# Editing a nanobody against a DUF721 protein

The target is a DUF721 domain-containing protein from a Saprospirales bacterium.

Target sequence: MFHKKYNDRKISEVLDEFIQKNKRIQIHHELKLIQDAWKSEMGDMINGYTSKFFIKHGKLEITLTSAPLRAELSMSKPKVIKLLNEKIGYHIIKEIVLR

Starting nanobody, numbered sequentially: QVQLVQSGGGLVQAGGSLRLSCAASVRISDLQIMGWYRQAPGKQRELVADIFLSGLALYADSGKGRFTISRDNAKNTVYLQMNRLKPEDTAVYYCHATKEFSGGIAAWGQGTQVTVSS

Backbone model:
């Protein structure tokens, strides 16, 4: 692409934008799967204390508004990881951080 | 198969107290969560309180500050102490148990009526 005077967009820039958009879509899809699994598997009380989800490179961060509940689930992280991945059907979650 | 046998309940004047009991057919140390739901006529069943194997107790807002859930592993029983009862607390109360953080309730009790008169 060698004509760029007032069009500064290279093919590589358009491809990068497409790739970043697809990454955001994939992350959004993964979060939806995780949130649906959490909602279905963790019960009403735990869901009532859950506010935010974030995932990056298989590290799932979950914000809980109850410190005692956060401590309780921290003791069961491997079981929670297994439960969520099995419900999702994919090994998306490698570790959980409870905030 | 987990079976839950409920006892307690009945008619009480507003401001009074009741204690509900829920005995399990298996050791409650094998049950991750036990607790109560309630259902008033014409309303959906709602969570009241849960107690975790660790002893952590969590309460819905409707009973917070008035209700206390506890467990007695030696008697294989979970209790719901309800104080300062209001007519709005009138409902059928159902004990429940869950074996794991699996999202599924493994057993329900048969229900016990609590009626609070004004």
């Amino acid at each position: 692409m060698f004509h760029k005077k007032y069009n500064d967009r290279k093919i590589s820039e358009v491809l990068d934008e497409f790739i970043q958009k697809n990454k955001r879509i994939q992350i959004h899809h993964e979060l939806k799967l995780i949130q649906d699994a959490w909602k279905s598997e963790m019960g009403d009380m735990i869901n009532g204390y859950t506010s935010k989800f974030f995932i990056k490179h298989g590290k799932l961060e979950i914000t809980l508004t109850s410190a005692p509940l956060r401590a309780e689930l921290s003791m069961s992280k491997p079981k929670v990881i297994k439960l969520l991945n099995e419900k999702i059907g994919y090994h998306i979650i490698k570790e959980i951080v409870l905030r | 198969q987990v079976q839950l046998v409920q006892s307690g309940g009945g008619l009480v004047q507003a401001g009074g107290s009741l204690r509900l009991s829920c005995a399990a057919s298996v050791r409650i140390s094998d049950l991750q969560i036990m607790g109560w739901y309630r259902q008033a006529p014409g309303k959906q069943r709602e969570l009241v309180a849960d107690i975790f194997l660790s002893g952590l107790a969590l309460y819905a807002d409707s009973g917070k500050g008035r209700f206390t859930i506890s467990r007695d592993n030696a008697k294989n029983t979970v209790y719901l102490q309800m104080n300062r009862l209001k007519p709005e607390d009138t409902a059928v109360y159902y004990c429940h148990a869950t074996k794991e953080f699996s999202g599924g309730i493994a057993a329900w009790g048969q229900g016990t009526q609590v009626t609070v008169s004004s």

All structures and binding effects here are model predictions, so experiments might show something different.

## G104K

Binder Gly104, in CDR3, has no steady target contact. Is a lysine mutant predicted to at least match the starting design?

Result: Yes, it surpasses it and becomes the incumbent, the design to beat. Lys104 has no steady partner either, so contacts do not explain the gain.

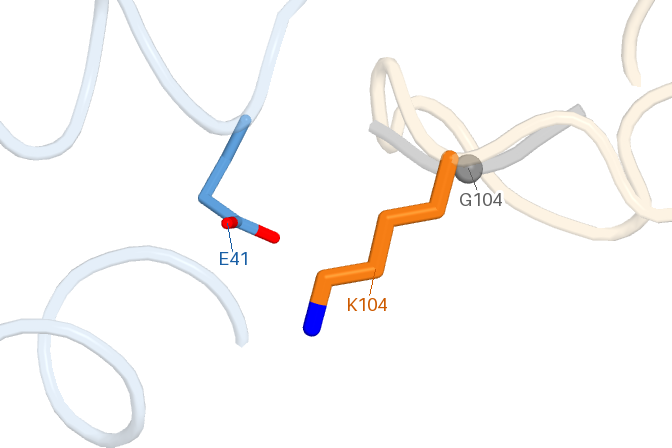
G104K near target Glu41, with old side chains gray, new ones orange and target residues blue. These views use one predicted model apiece and draw its polar contacts as dashes; the text follows the consensus of the predictions, so the two can differ.

## F101D + G103A

In CDR3, binder Phe101 rests against target Leu73 and Ser76, while Gly103 shares a backbone-to-backbone hydrogen bond with target Glu41. Which way does predicted binding move?

Result: Sharply downward, with no reliable bound position. Burying aspartate's charge beside a leucine is plausibly costly, though alanine may contribute. The incumbent stays.

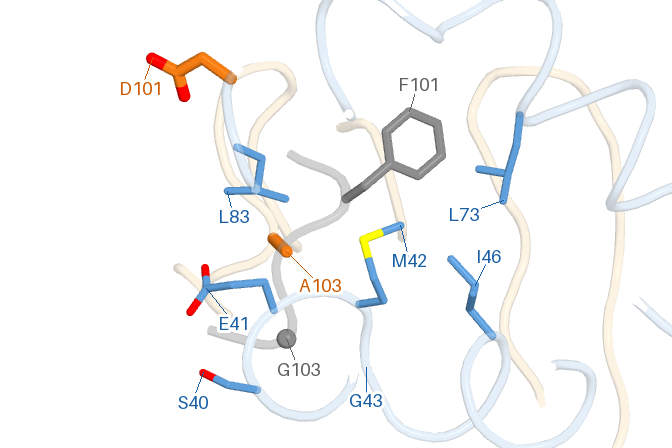
F101D + G103A laid onto the earlier pose, near target Glu41, Met42 and Leu73.

## L56F + F101H

Binder Leu56, in CDR2, touches target Pro68 and Glu72, and Phe101 meets target Leu73 and Ser76. Is this mutant likely to gain or lose affinity?

Result: It is predicted to lose a great deal, and its placement is uncertain. Phenylalanine may be too bulky, or histidine too polar. Neither is kept.

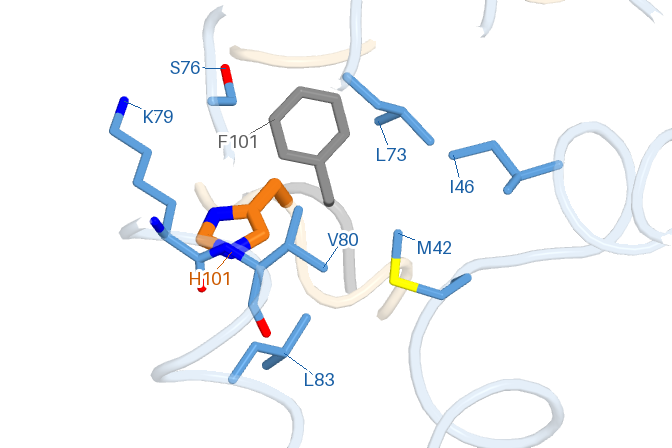
F101H laid onto the earlier pose, near target Met42, Leu73 and Ser76.

## Y59V

Binder Tyr59, in CDR2, only grazes target Met45 and Tyr49. True or false: valine strengthens predicted binding?

Result: False; it is essentially unchanged, and the incumbent stays. Val59 still brushes target Met45, while binder Ser102 loses a hydrogen bond to target Glu41. The tyrosine ring apparently contributes little.

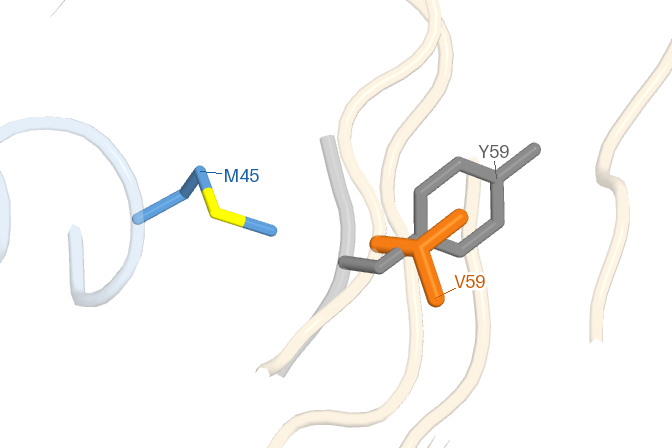
Y59V beside target Met45.

## D50L + G103Q

Binder Asp50, in CDR2, lies against target Met45, and Gly103 bonds to the backbone of target Glu41. Does this mutant clear the incumbent's bar?

Result: No, predicted binding falls far short, and both edits are dropped. Leucine might seem a natural neighbor for methionine, but without a credible pose the cause remains unclear.

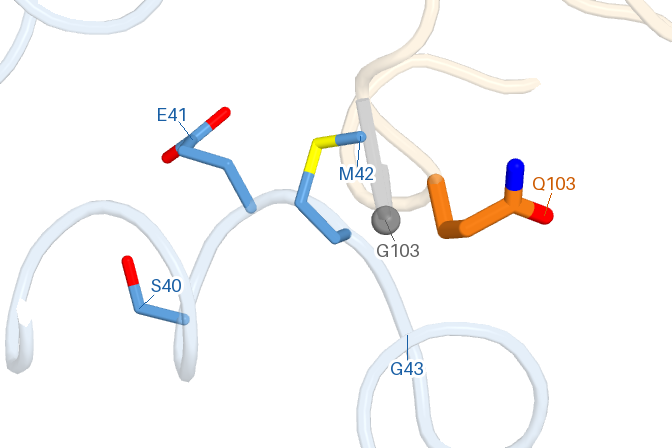
G103Q near target Ser40, Glu41, Met42 and Gly43.

## F52E + F101M

Binder Phe52, in CDR2, contacts target Ile46, Leu69 and Glu72, while Phe101 contacts target Leu73 and Ser76. Where does modelled binding go when both rings are replaced?

Result: Steeply down, with no dependable pose, so the incumbent stands. Glutamate probably suits neither the hydrophobic patch nor the negative charge of target Glu72, though methionine's share is unknown.

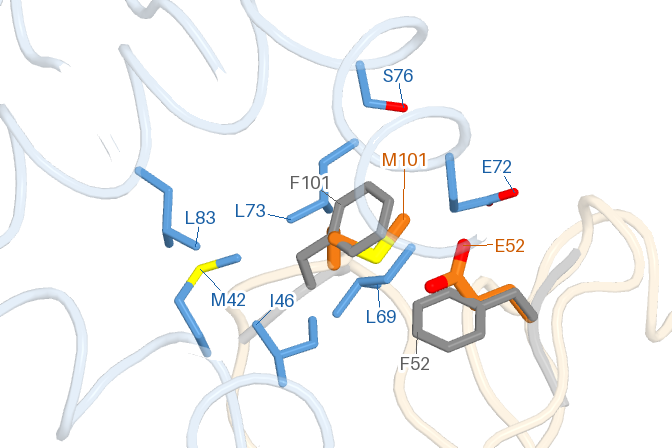
F52E + F101M laid onto the earlier pose, near target Ile46, Glu72 and Leu73.

## D30S + F101L

Binder Asp30, in CDR1, has no lasting contact, while Phe101 leans on target Leu73 and Ser76. Should we expect affinity to rise or fall?

Result: A gain is predicted, making this the incumbent. Ser30 remains unengaged, and Leu101 nestles against target Met42 and Leu73. The backbone of binder Tyr59 gains a hydrogen bond to target Tyr49, while Phe52 loses target Leu69 and Ser102 loses its bond to target Glu41. Leucine may fit this hydrophobic spot better, but removing Asp30's charge could also help.

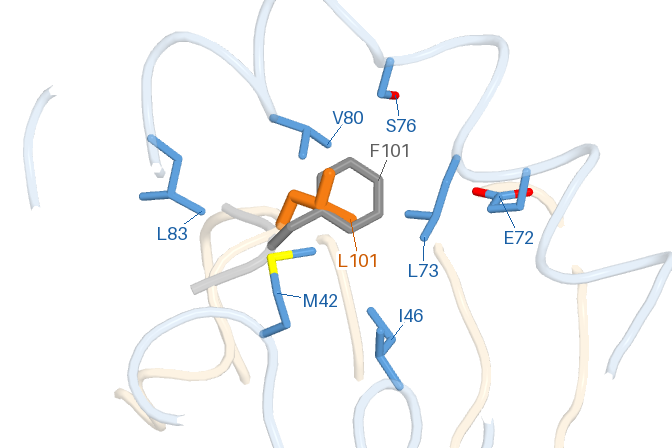
F101L among target Met42, Ile46, Leu73 and Ser76.

## F52G

Binder Phe52 now presses against target Ile46 and Glu72. True or false: removing its side chain improves predicted binding?

Result: False; it gets far weaker, and no convincing complex emerges. This single edit suggests that the ring is an anchor, covering surface that glycine cannot reach. Phe52 stays.

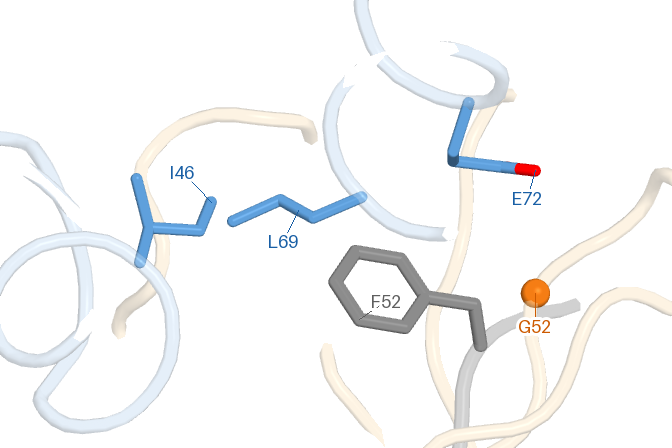
F52G near target Ile46, Leu69 and Glu72.

## S102R + G103I

In CDR3, binder Ser102 touches target Leu83, and Gly103 holds its backbone bond to target Glu41. Is this mutant at least as good as the incumbent?

Result: No, its predicted binding is far poorer and its pose unresolved, so it is discarded. Either larger side chain could crowd the loop against the target.

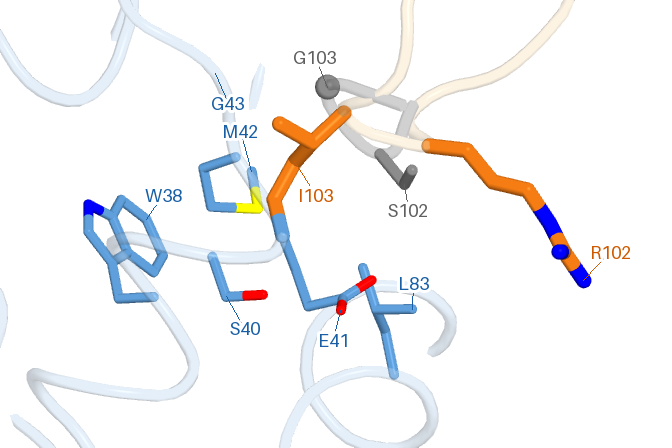
S102R + G103I near target Trp38, Glu41 and Leu83.

## L101F + G103S

Binder Leu101 sits against target Met42 and Leu73, and Gly103 bonds to target Glu41. Which direction does computed binding take?

Result: Downward, leaving the incumbent in place. Phe101 touches target Met42, Glu72 and Leu73. Ser103 keeps the backbone bond, rests on target Glu41 and adds a hydrogen bond to the backbone of target Ser40. However, binder Tyr59 loses its bond to target Tyr49, so the local gains may come at a cost to the overall fit.

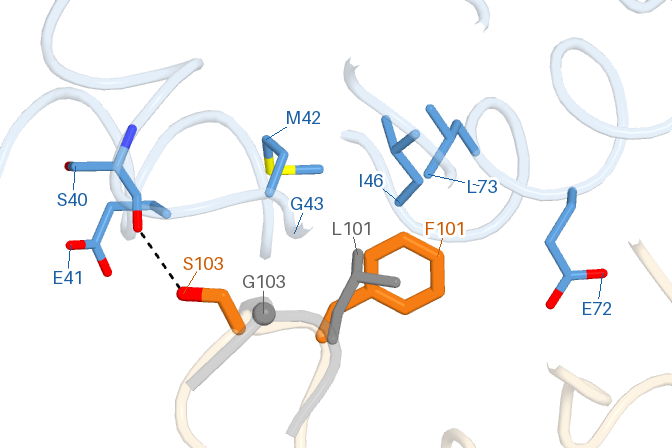
L101F + G103S near target Ser40, Glu41, Met42 and Leu73.

## Q32R + Y59D

Binder Gln32, in CDR1, just reaches target Glu72, and the Tyr59 backbone bonds to target Tyr49. Is affinity likely to be gained or lost?

Result: Gained, according to the prediction, and both edits enter the incumbent. Arg32 forms a salt bridge with target Glu72 and a hydrogen bond to target Ser76, despite the like charge of target Lys79 nearby. Asp59 preserves the backbone bond. Arginine's new partners offer a plausible explanation, although this pair cannot separate the two edits.

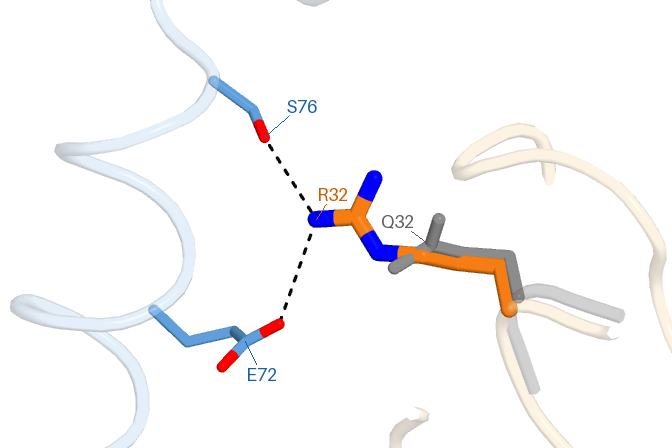
Q32R beside target Glu72 and Ser76.

## R32N

Binder Arg32 engages target Glu72 and Ser76, close to target Lys79. True or false: asparagine here strengthens modelled binding?

Result: False; it weakens, and arginine stays. Asn32 finds no steady partner, while binder Leu101 trades target Leu73 for target Lys79 and Val80. Arginine's reach and positive charge therefore seem worth the nearby repulsion.

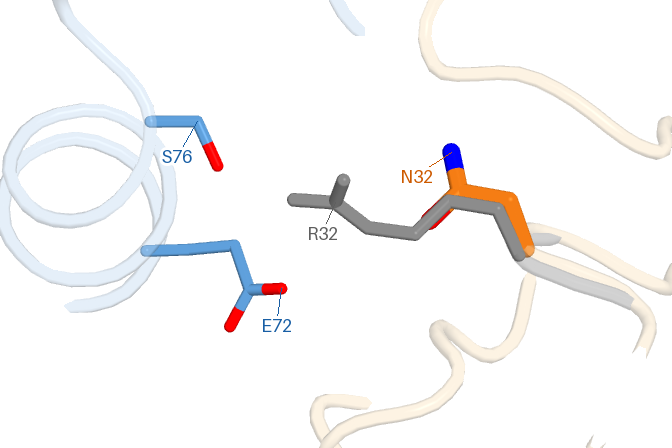
R32N beside target Glu72 and Ser76.

## F52S + L58I

In CDR2, binder Phe52 covers target Ile46, Leu69 and Glu72, and Leu58 meets target Met45, Tyr49 and Leu69. Does this mutant measure up to the incumbent?

Result: No, predicted binding falls far below it, with no trustworthy pose. Losing the ring probably suffices, as with F52G, so isoleucine's effect is unknown. Neither edit is retained.

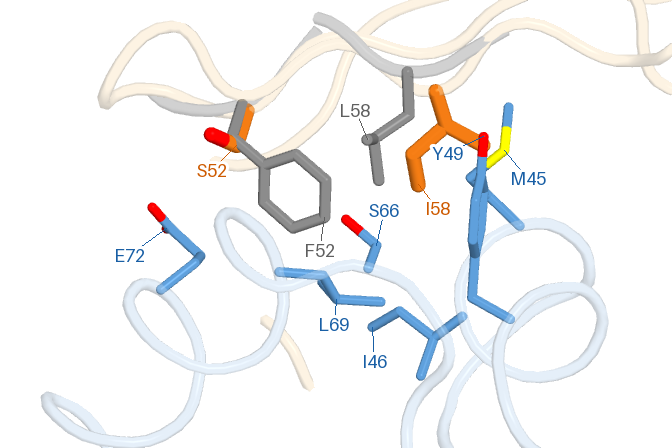
F52S + L58I laid onto the earlier pose, near target Met45, Ile46, Tyr49 and Leu69.

## S102R

Binder Ser102 lies against target Leu83. Which way does predicted binding move with arginine as the only edit?

Result: Far downward, and the binder cannot be placed reliably. A long, charged side chain probably fits poorly here, which could also account for the S102R + G103I loss. Serine stays.

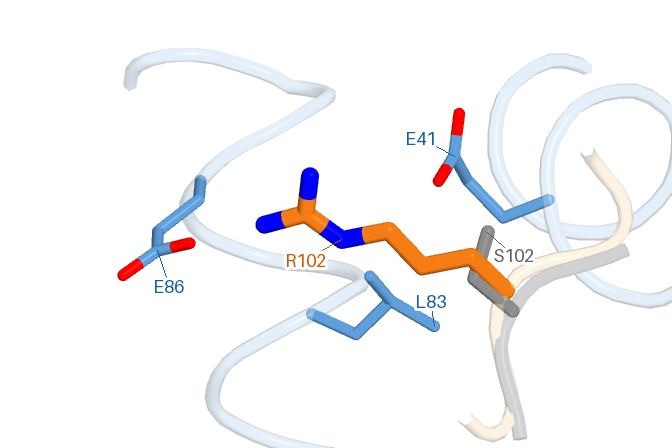
S102R near target Glu41, Leu83 and Glu86.

## G103P + I105G

In CDR3, binder Gly103 bonds to the backbone of target Glu41, while Ile105 has no stable contact. Is this mutant expected to gain or lose affinity?

Result: It is expected to gain, and becomes the incumbent. Pro103 gives up the hydrogen bond and rests against target Glu41 and Gly43; Gly105 stays unengaged. Two salt bridges appear, from binder Glu100 to target Lys79 and from binder Lys104 to target Glu41, although Lys104 also nears the positive target Lys87. Rigid proline and flexible glycine may together reshape the loop so that existing charges find partners.

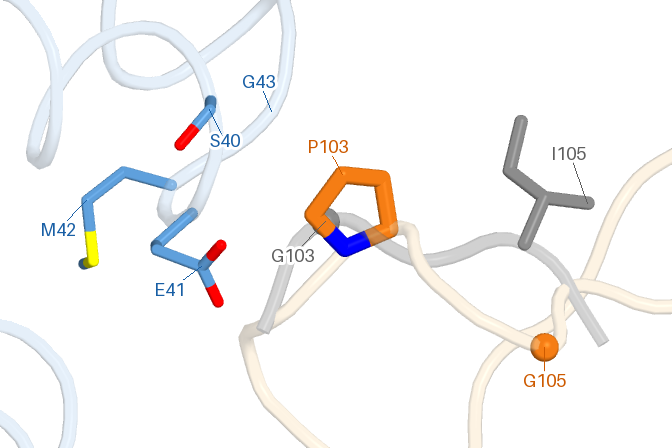
G103P + I105G with target Ser40, Glu41, Met42 and Gly43.

## L56Y + L58F

Binder Leu56 contacts target Pro68, Leu69 and Glu72, and Leu58 contacts target Met45, Tyr49 and Leu69. True or false: two aromatic replacements strengthen predicted binding?

Result: False; it becomes much weaker, and both leucines stay. Phe58 keeps the same partners, but Tyr56 retains only target Pro68. Binder Asp59 loses its bond to target Tyr49, and Pro103 shifts from target Glu41 to Met42. Binder Phe52 picks up target Met45, and Ser102 bonds to the backbone of target Glu41. These scattered changes suggest that the added bulk disturbs how the binder sits.

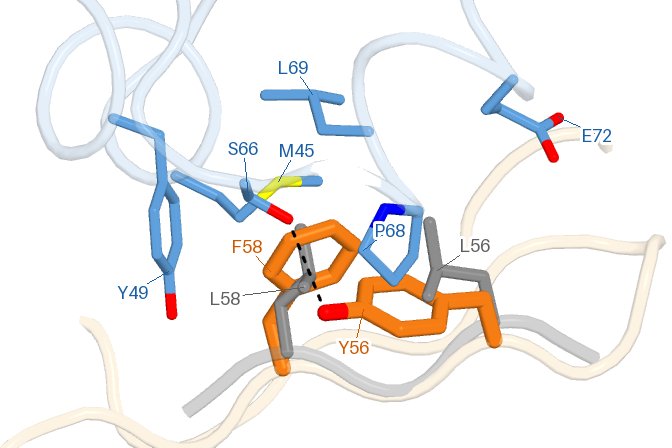
L56Y + L58F near target Met45, Tyr49, Pro68 and Leu69.

## L56I + K104L

Binder Leu56 touches target Pro68, Leu69 and Glu72, while Lys104 pairs with target Glu41 near target Lys87. Does this mutant at least equal the incumbent?

Result: No, its predicted binding falls short, and it is set aside. Ile56 keeps target Pro68 and Glu72 but loses Leu69, and Leu104 has no steady contact. Reduced packing, the missing salt bridge or both could be responsible.

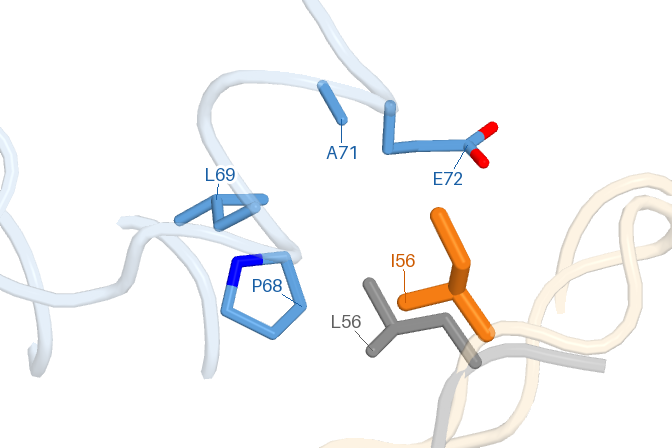
L56I near target Pro68, Leu69, Ala71 and Glu72.

## S54M + L56F

In CDR2, binder Ser54 hydrogen-bonds to target Glu72, and Leu56 lies against target Pro68, Leu69 and Glu72. In which direction does modelled binding move?

Result: Strongly downward, without a settled pose, so the incumbent stands. Methionine lacks serine's bonding hydroxyl, and phenylalanine may crowd its neighbors; either could explain the loss.

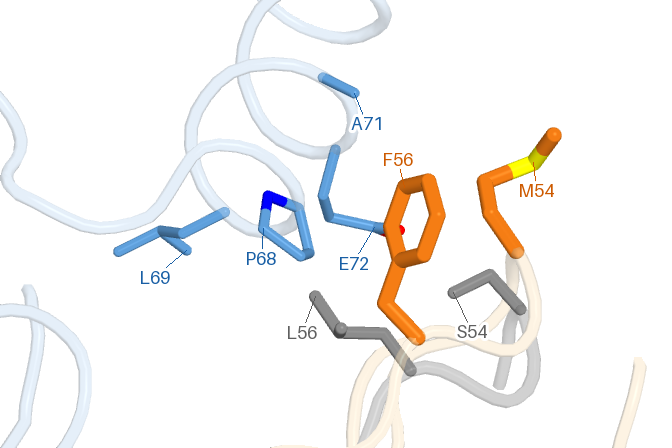
S54M + L56F near target Pro68, Leu69, Ala71 and Glu72.

## What this target wants from a binder

The best design carries D30S + Q32R + Y59D + F101L + G103P + G104K + I105G. It is predicted to bind far better than the start, and its interface is modelled with confidence.

Final sequence: QVQLVQSGGGLVQAGGSLRLSCAASVRISSLRIMGWYRQAPGKQRELVADIFLSGLALDADSGKGRFTISRDNAKNTVYLQMNRLKPEDTAVYYCHATKELSPKGAAWGQGTQVTVSS

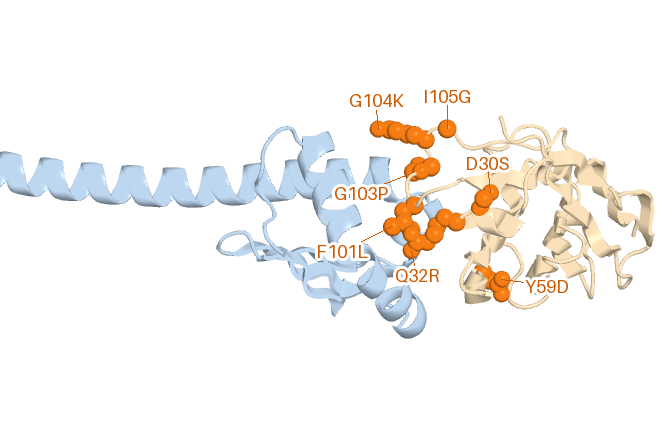
The whole final complex, with the target pale blue, the binder pale orange and side chains that differ from the start as orange spheres.

The predictions favor a hydrophobic center. Binder Phe52, Leu56 and Leu58 cover target Met45, Ile46, Tyr49, Pro68 and Leu69, while binder Leu101 meets target Met42 and Leu73. The evidence is most direct for the ring at position 52. Binder Asp50 also touches target Met45, and the framework's Tyr37 and Leu47 contact target Asp44, though these two are never edited.

Around that center, the predictions favor complementary polar groups: a long, positive Arg32 and the Ser54 hydroxyl for target Glu72, Glu100 for target Lys79, and Lys104 for target Glu41. The last two pairings appear with Pro103 and Gly105 in the binder's loop. Binder position 59 bonds through its backbone and seems tolerant of different side chains.

On the binder, the predictions argue against removing Phe52, shortening Arg32 to asparagine or placing arginine at 102. Aromatic residues at 56, aspartate, histidine or methionine at 101, and alanine, serine, glutamine or isoleucine at 103 also accompany losses, but always in paired edits, so those warnings are less certain.